The binder covers a patch of β-strands and an adjoining loop on a copper amine oxidase N-terminal domain-containing protein from Bacillales. This surface mixes aliphatic and aromatic side chains with charged ones, and the starting design, a helical minibinder of 82 residues, meets it mainly through its second helix. All structures and binding effects here come from computation, not measurement.

Target: MWLILSLALFFSPAVATTAEQVEIFDSDQQKVVATFDNTDALQAEAQQLLKSVSGRVLELNPSLDHVLIVKIPLTPPKKLVVPSAGIHFDIAEMFVIMPKQGSRPPWLILHTKQYETVVVEFSGSVKKLREQVHLP

Starting binder: SVAALKARRERFAERLSGEEATRELIELLAEILYIKYLESRASSSSSSSSSSSSSSAEIEAKEEKAEARLDRLEERVEAEEQ

Predicted structure:
Amino acid sequence: MWLILSLALFFSPAVATTAEQVEIFDSDQQKVVATFDNTDALQAEAQQLLKSVSGRVLELNPSLDHVLIVKIPLTPPKKLVVPSAGIHFDIAEMFVIMPKQGSRPPWLILHTKQYETVVVEFSGSVKKLREQVHLP
Amino acid sequence: SVAALKARRERFAERLSGEEATRELIELLAEILYIKYLESRASSSSSSSSSSSSSSAEIEAKEEKAEARLDRLEERVEAEEQ
Repeated sequence: MWLILSLALFFSPAVATTAEQVEIFDSDQQKVVATFDNTDALQAEAQQLLKSVSGRVLELNPSLDHVLIVKIPLTPPKKLVVPSAGIHFDIAEMFVIMPKQGSRPPWLILHTKQYETVVVEFSGSVKKLREQVHLP
Repeated sequence: SVAALKARRERFAERLSGEEATRELIELLAEILYIKYLESRASSSSSSSSSSSSSSAEIEAKEEKAEARLDRLEERVEAEEQ
């Protein structure tokens, strides 16, 4: 019994969570540093960010160093239509890429239901998202 | 390795001028990040011997697909430049 409790604590932070968990990945540590329940509030915030999508990322080498990444599964998947950028996809998962330093605003990596990748800019604020996942 | 793939992509990106090729390179960069994320999750698992083995095969498959995608992109860009 005591050993089982130890294993349960060891399992909780990384893998033993439900499939619909929100996770924070730190590129400097190269690990998942936090996990949260995928609440209705987080789902609503993710949908607001999607509504603010303005176009595709056109930068050849956006930095993937010194970023925090918030993975948010979308349940149910949400349709994203941005005709000017040729975007018409059902989005199942989003990754909010937050640079830790510099002036580059946050950006999105999106996965469709068909496991396709779409990389986009958005104009919405991540302030509420940061508050919900306890980021300064 | 994913680090070698990233370096190869960066060297190819220096040659690039077309909008569609740029988009595919950016998508490839996003897949490289996703592979690193999967590696992170696999290394954090407490049942790593069993899950690690399965996750490692999945990660290797994604690396191979990303390399093939870069190969095809390079071929298309070279053909368009002719």

Each variant is built on and compared with the template, meaning the best design so far.

Problem 1. In the binder's second helix, R23 lies against target R56, and L25 against target L60. Is R23I/L25I worth synthesizing for tighter binding?

Solution. Yes, binding is predicted to improve, and this variant becomes the template. I23 still touches target R56, while I25 only grazes L60. Binder T22 and I26 gain contacts with target L58 and L60, respectively, though binder E31 loses its hydrogen bond to target T117. Relief of repulsion between the arginines is a plausible cause, but neither substitution is tested alone.

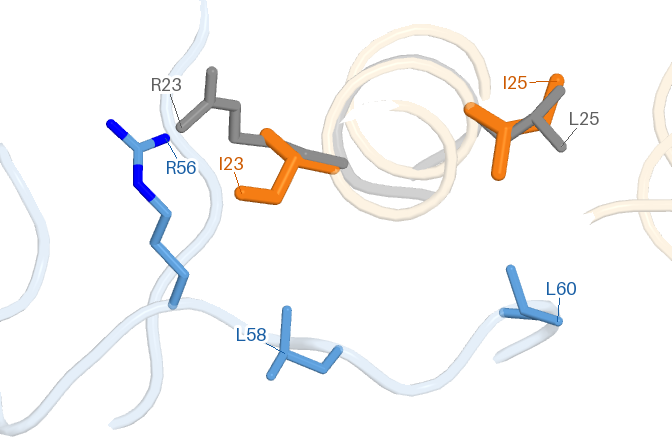
R23I/L25I beside target R56, L58 and L60, with old side chains gray, new ones orange and target residues blue. Dashes in these pictures mark polar contacts in a single prediction; the text goes by what most predictions agree on, which may be fewer bonds.

Problem 2. On the same helix, E27 forms a salt bridge with target R56, and Y34 rests on target F95 and H111. Does E27R/Y34F represent an improvement?

Solution. No, it is a predicted regression. The variant cannot be placed reliably, so its contacts are unknown. Reversing the charge beside target R56 may hurt, as may removing the tyrosine hydroxyl.

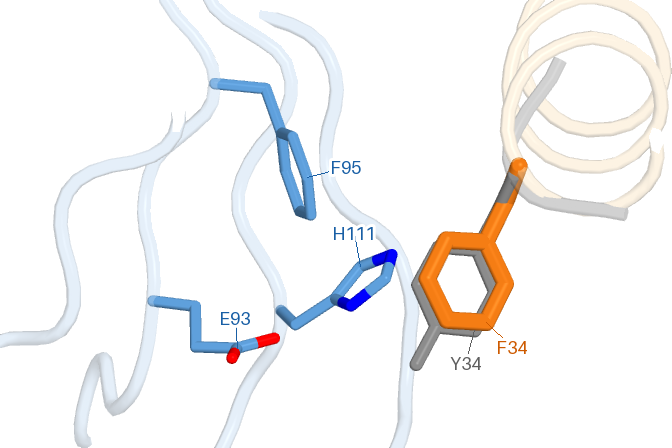
Y34F with target E93, F95 and H111.

Problem 3. Binder I26 nestles against target V119 and the loop from V57 to L60. Farther along the helix, S40 touches target F25 and hydrogen-bonds to the backbone of target Q30. Does I26A/S40E outperform the template?

Solution. No, it is computed to underperform badly, and no dependable arrangement emerges. Alanine may leave too little hydrophobic surface, and glutamate cannot donate a hydrogen bond as serine does. Either could be responsible.

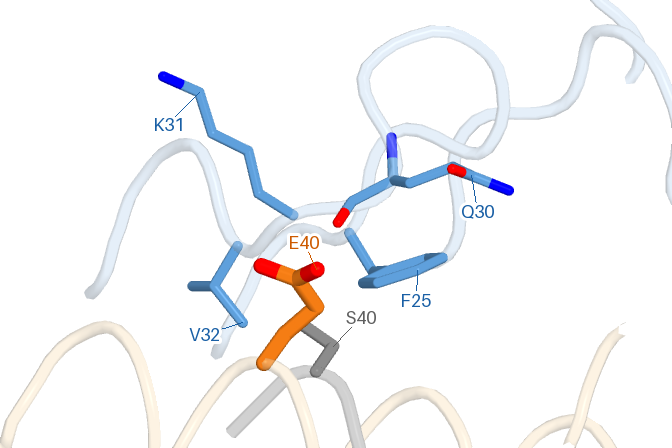
S40E with target F25, Q30, K31 and V32.

Problem 4. E19, at the start of the second helix, just brushes target L58. True or false: E19W binds less tightly than the template.

Solution. True, by a wide predicted margin. Tryptophan beside leucine sounds attractive, but the modelled complex is too uncertain for contacts to explain the loss.

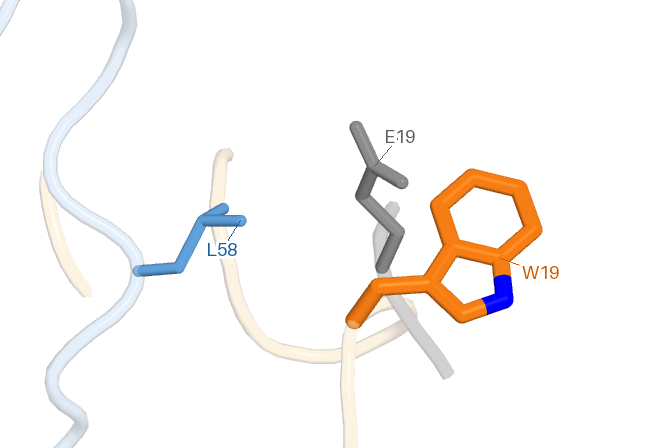
E19W near target L58, with the variant laid onto the earlier design's pose.

Problem 5. The ring of binder Y34 lies against target F95 and H111. What would you expect from Y34S?

Solution. Expect much weaker binding. No trustworthy placement is found, but serine is probably too small to replace the packing between these rings.

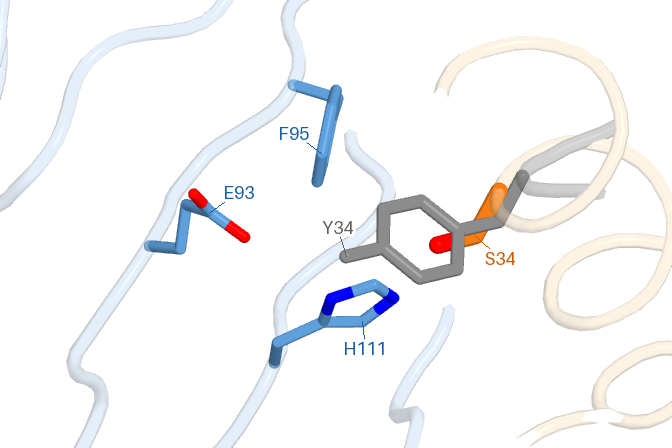
Y34S with target E93, F95 and H111.

Problem 6. Binder E27 pairs its negative charge with target R56. Does E27W reduce binding?

Solution. Yes, predicted binding falls, and the binder's position is unresolved. Both this variant and E27R/Y34F give up the salt bridge, which suggests that an acid is useful here.

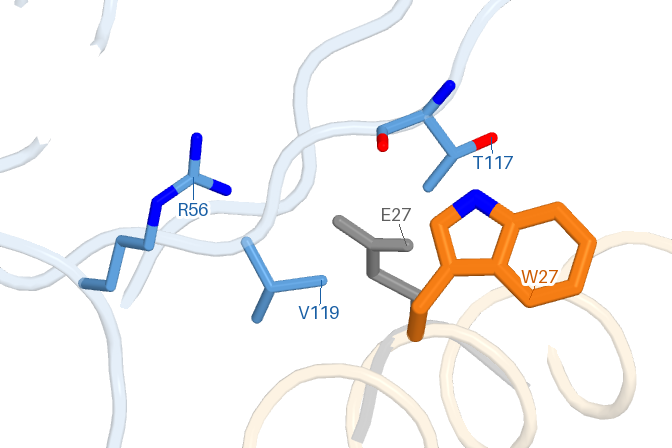
E27W with target R56, T117 and V119.

Problem 7. Y37, late in the second helix, hydrogen-bonds to target E23 and K71 and leans on target F25, K71 and F95. Is Y37H worth making for tighter binding?

Solution. No, it is expected to bind far worse. There is no reliable structure to inspect, but the shorter, more polar histidine probably cannot both cover the phenylalanines and reach the charged pair.

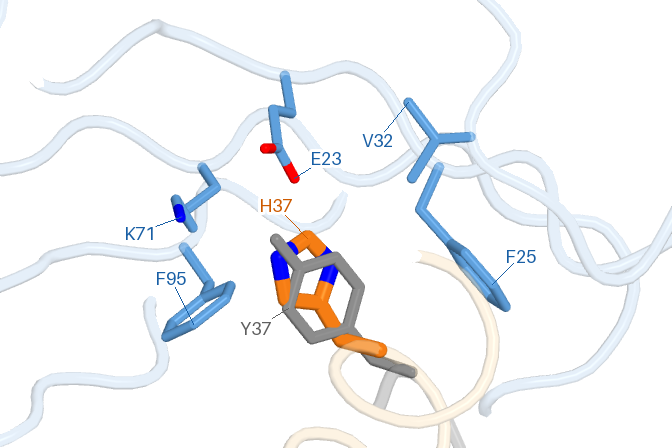
Y37H with target E23, F25, V32, K71 and F95.

Problem 8. Binder I26 contacts target V57, L58, E59, L60 and V119. Is I26V an improvement?

Solution. Yes, it is a computed improvement, and V26 joins I23 and I25 in the template. Valine keeps only target V57 and V119, while binder E19 settles against target L58. A slightly smaller branched side chain may let the helix seat more comfortably, even though it touches less.

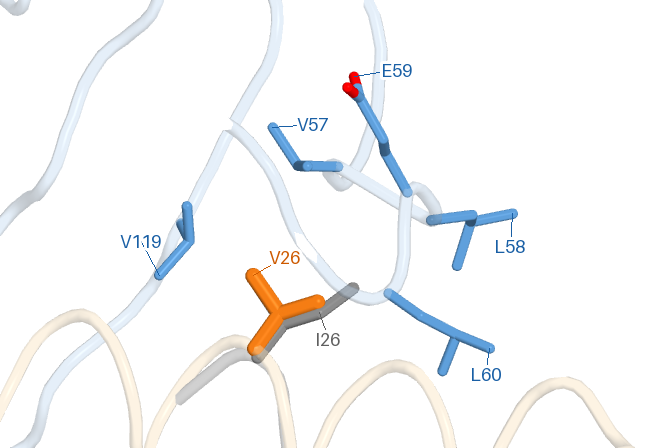
I26V with target V57, L58, E59, L60 and V119.

Problem 9. A30, midway along the second helix, faces target I109. Does A30Y outperform the template?

Solution. No, it is predicted to underperform. Tyrosine reaches target L64, I97, I109 and V119 and hydrogen-bonds to target W107. Binder V26 also gains target L58 and L60, but binder Y37 loses target F95. The added bulk may shift the helix or bury a hydroxyl at a cost that the new contacts do not repay.

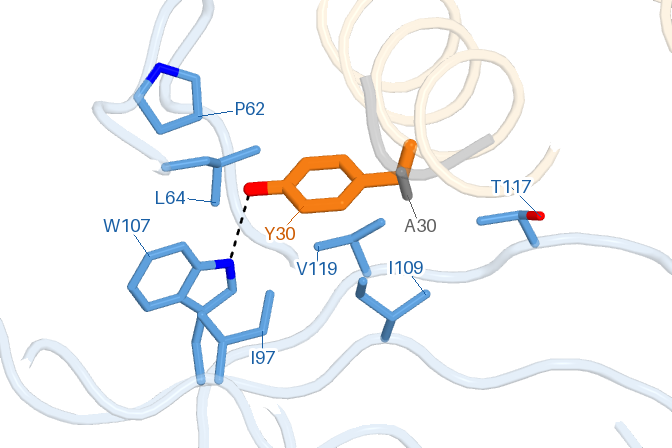
A30Y with target L64, I97, W107, I109 and V119.

Problem 10. Binder I23 touches target R56 and L58. R41, near the far end of that helix, forms a salt bridge with target E23 but sits close to the positive target K71. True or false: I23F/R41S binds less tightly than the template.

Solution. True, and the computed loss is large, with no credible binding geometry. The ring may fit poorly, or losing the salt bridge may outweigh any relief from repulsion. The two effects cannot be separated.

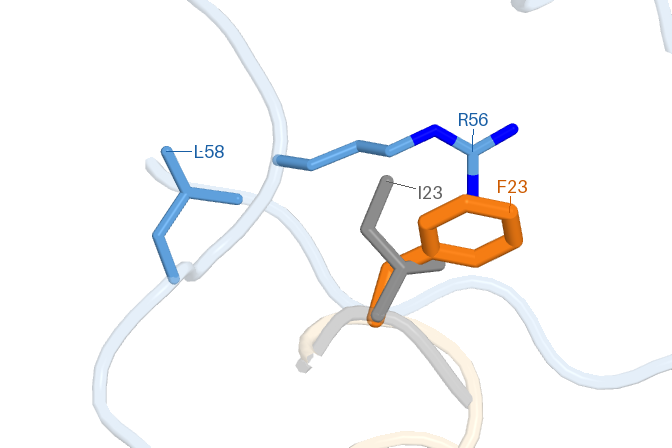
I23F with target R56 and L58.

Problem 11. From the binder's first helix, R9 hydrogen-bonds to target N61 and the backbone of target L60. What would you expect from R9L?

Solution. Expect weaker binding. Leucine makes no lasting contact with the target, and a salt bridge gained between binder K6 and target D65 does not compensate. Arginine's reach and hydrogen-bond donors likely help hold the target loop.

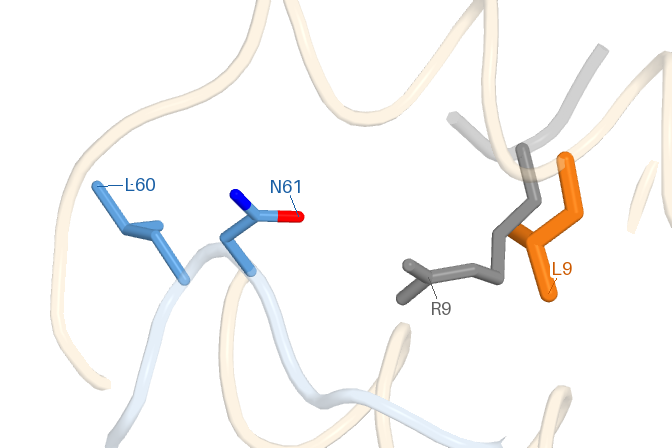
R9L with target L60 and N61.

Problem 12. Binder V26 sits against target V57 and V119. Does V26Y reduce binding?

Solution. Yes, predicted binding drops sharply, and the variant has no clear placement. A site that favors valine over isoleucine probably lacks room for tyrosine.

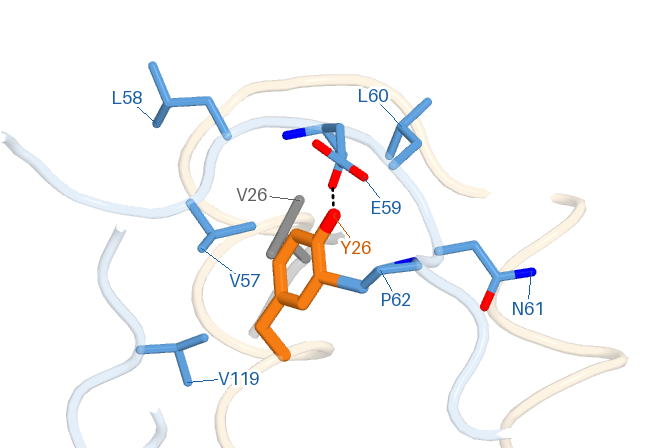
V26Y with target V119 and the loop from V57 to P62.

Problem 13. Binder I23 lies alongside target R56 and L58. Would I23W be worth synthesizing?

Solution. No, its modelled binding is far worse. Tryptophan keeps target R56 but loses L58, as does binder E19. A bulky ring seems to disturb the fit at this end of the helix, consistent with the result for I23F/R41S.

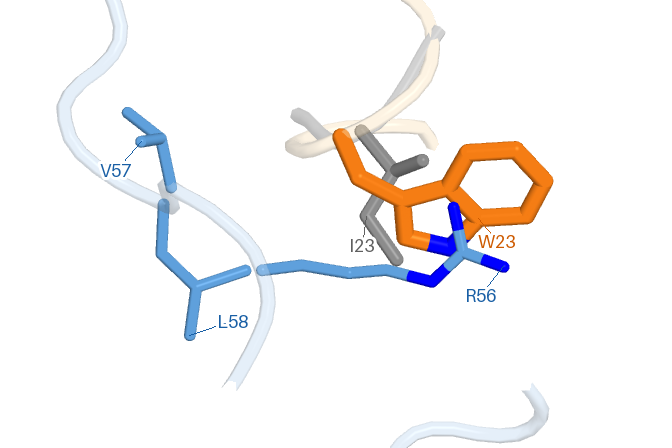
I23W with target R56, V57 and L58.

Problem 14. In the template that now carries V26, Y34 still rests on target F95 and H111. Does Y34S bring an improvement here?

Solution. No, it is again a predicted regression, though a less severe one. Serine leaves target F95 and scarcely reaches H111. Binder Y37 gains packing against target E23 but loses its hydrogen bond to K71. This supports the inference that binder position 34 needs its ring.

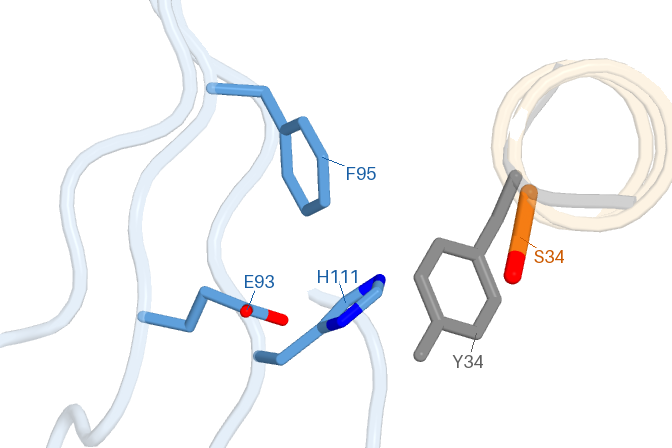
Y34S beside target E93, F95 and H111.

Problem 15. L33, in the middle of the second helix, contacts target L64 and I69. Does L33W outperform the template?

Solution. Yes, it is predicted to outperform it greatly, and W33 is carried forward. Tryptophan keeps both contacts and adds target F95 and I109. Binder L29 gains target N61, while binder Y37 loses both its packing and its hydrogen bond with target K71. The broad indole probably fills a hydrophobic hollow that leucine only partly occupies.

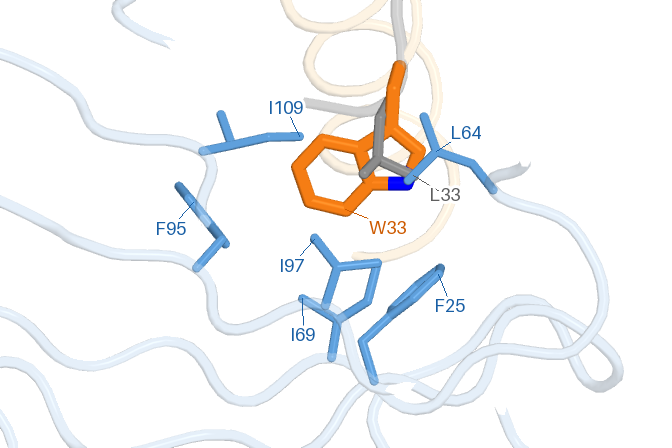
L33W with target F25, L64, I69, F95, I97 and I109.

Problem 16. Binder E19 touches target L58, and binder I23 touches target R56 and L58. True or false: E19Q/I23T binds less tightly than the template.

Solution. True, according to the prediction. Q19 has no persistent partner, and T23 keeps only target R56. Binder A21 and I25 pick up target L60, but binder L16 and T22 lose it, and T22 also leaves target L58. Poorer coverage of L58 may explain the loss, though neither substitution can be singled out.

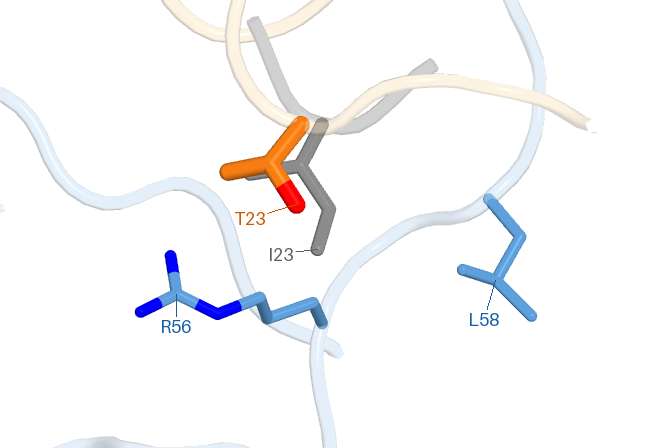
I23T with target R56 and L58.

The best design overall carries R23I/L25I/I26V/L33W. It is predicted to bind far better than the starting design, with a confidently modelled interface.

Final binder: SVAALKARRERFAERLSGEEATIEIVELLAEIWYIKYLESRASSSSSSSSSSSSSSAEIEAKEEKAEARLDRLEERVEAEEQ

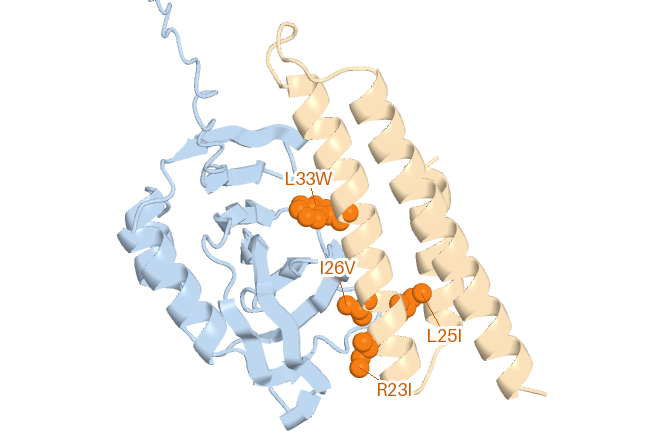
The final complex, with the target pale blue, the binder pale orange and the side chains changed by R23I/L25I/I26V/L33W as orange spheres.

The predictions favor a helix with aromatic side chains over the target's strands: W33 against target L64, I69, F95 and I109, Y34 against target F95 and H111, and Y37 against target F25 and F95 with a hydrogen bond to E23. Elsewhere they favor compact hydrophobic residues, namely valine at binder position 26, alanine at 30 and probably isoleucine at 23. Around this core, they support keeping binder R9 for hydrogen bonds to the target loop, E27 opposite target R56 and, less certainly, R41 opposite target E23.

They argue against large rings at binder positions 19, 23, 26, 27 and 30, against shrinking the binder's Y34 or Y37, and tentatively against positive charge beside target R56. Among the substitutions tried, added bulk is predicted to pay only at binder position 33, where the target appears to have room for it.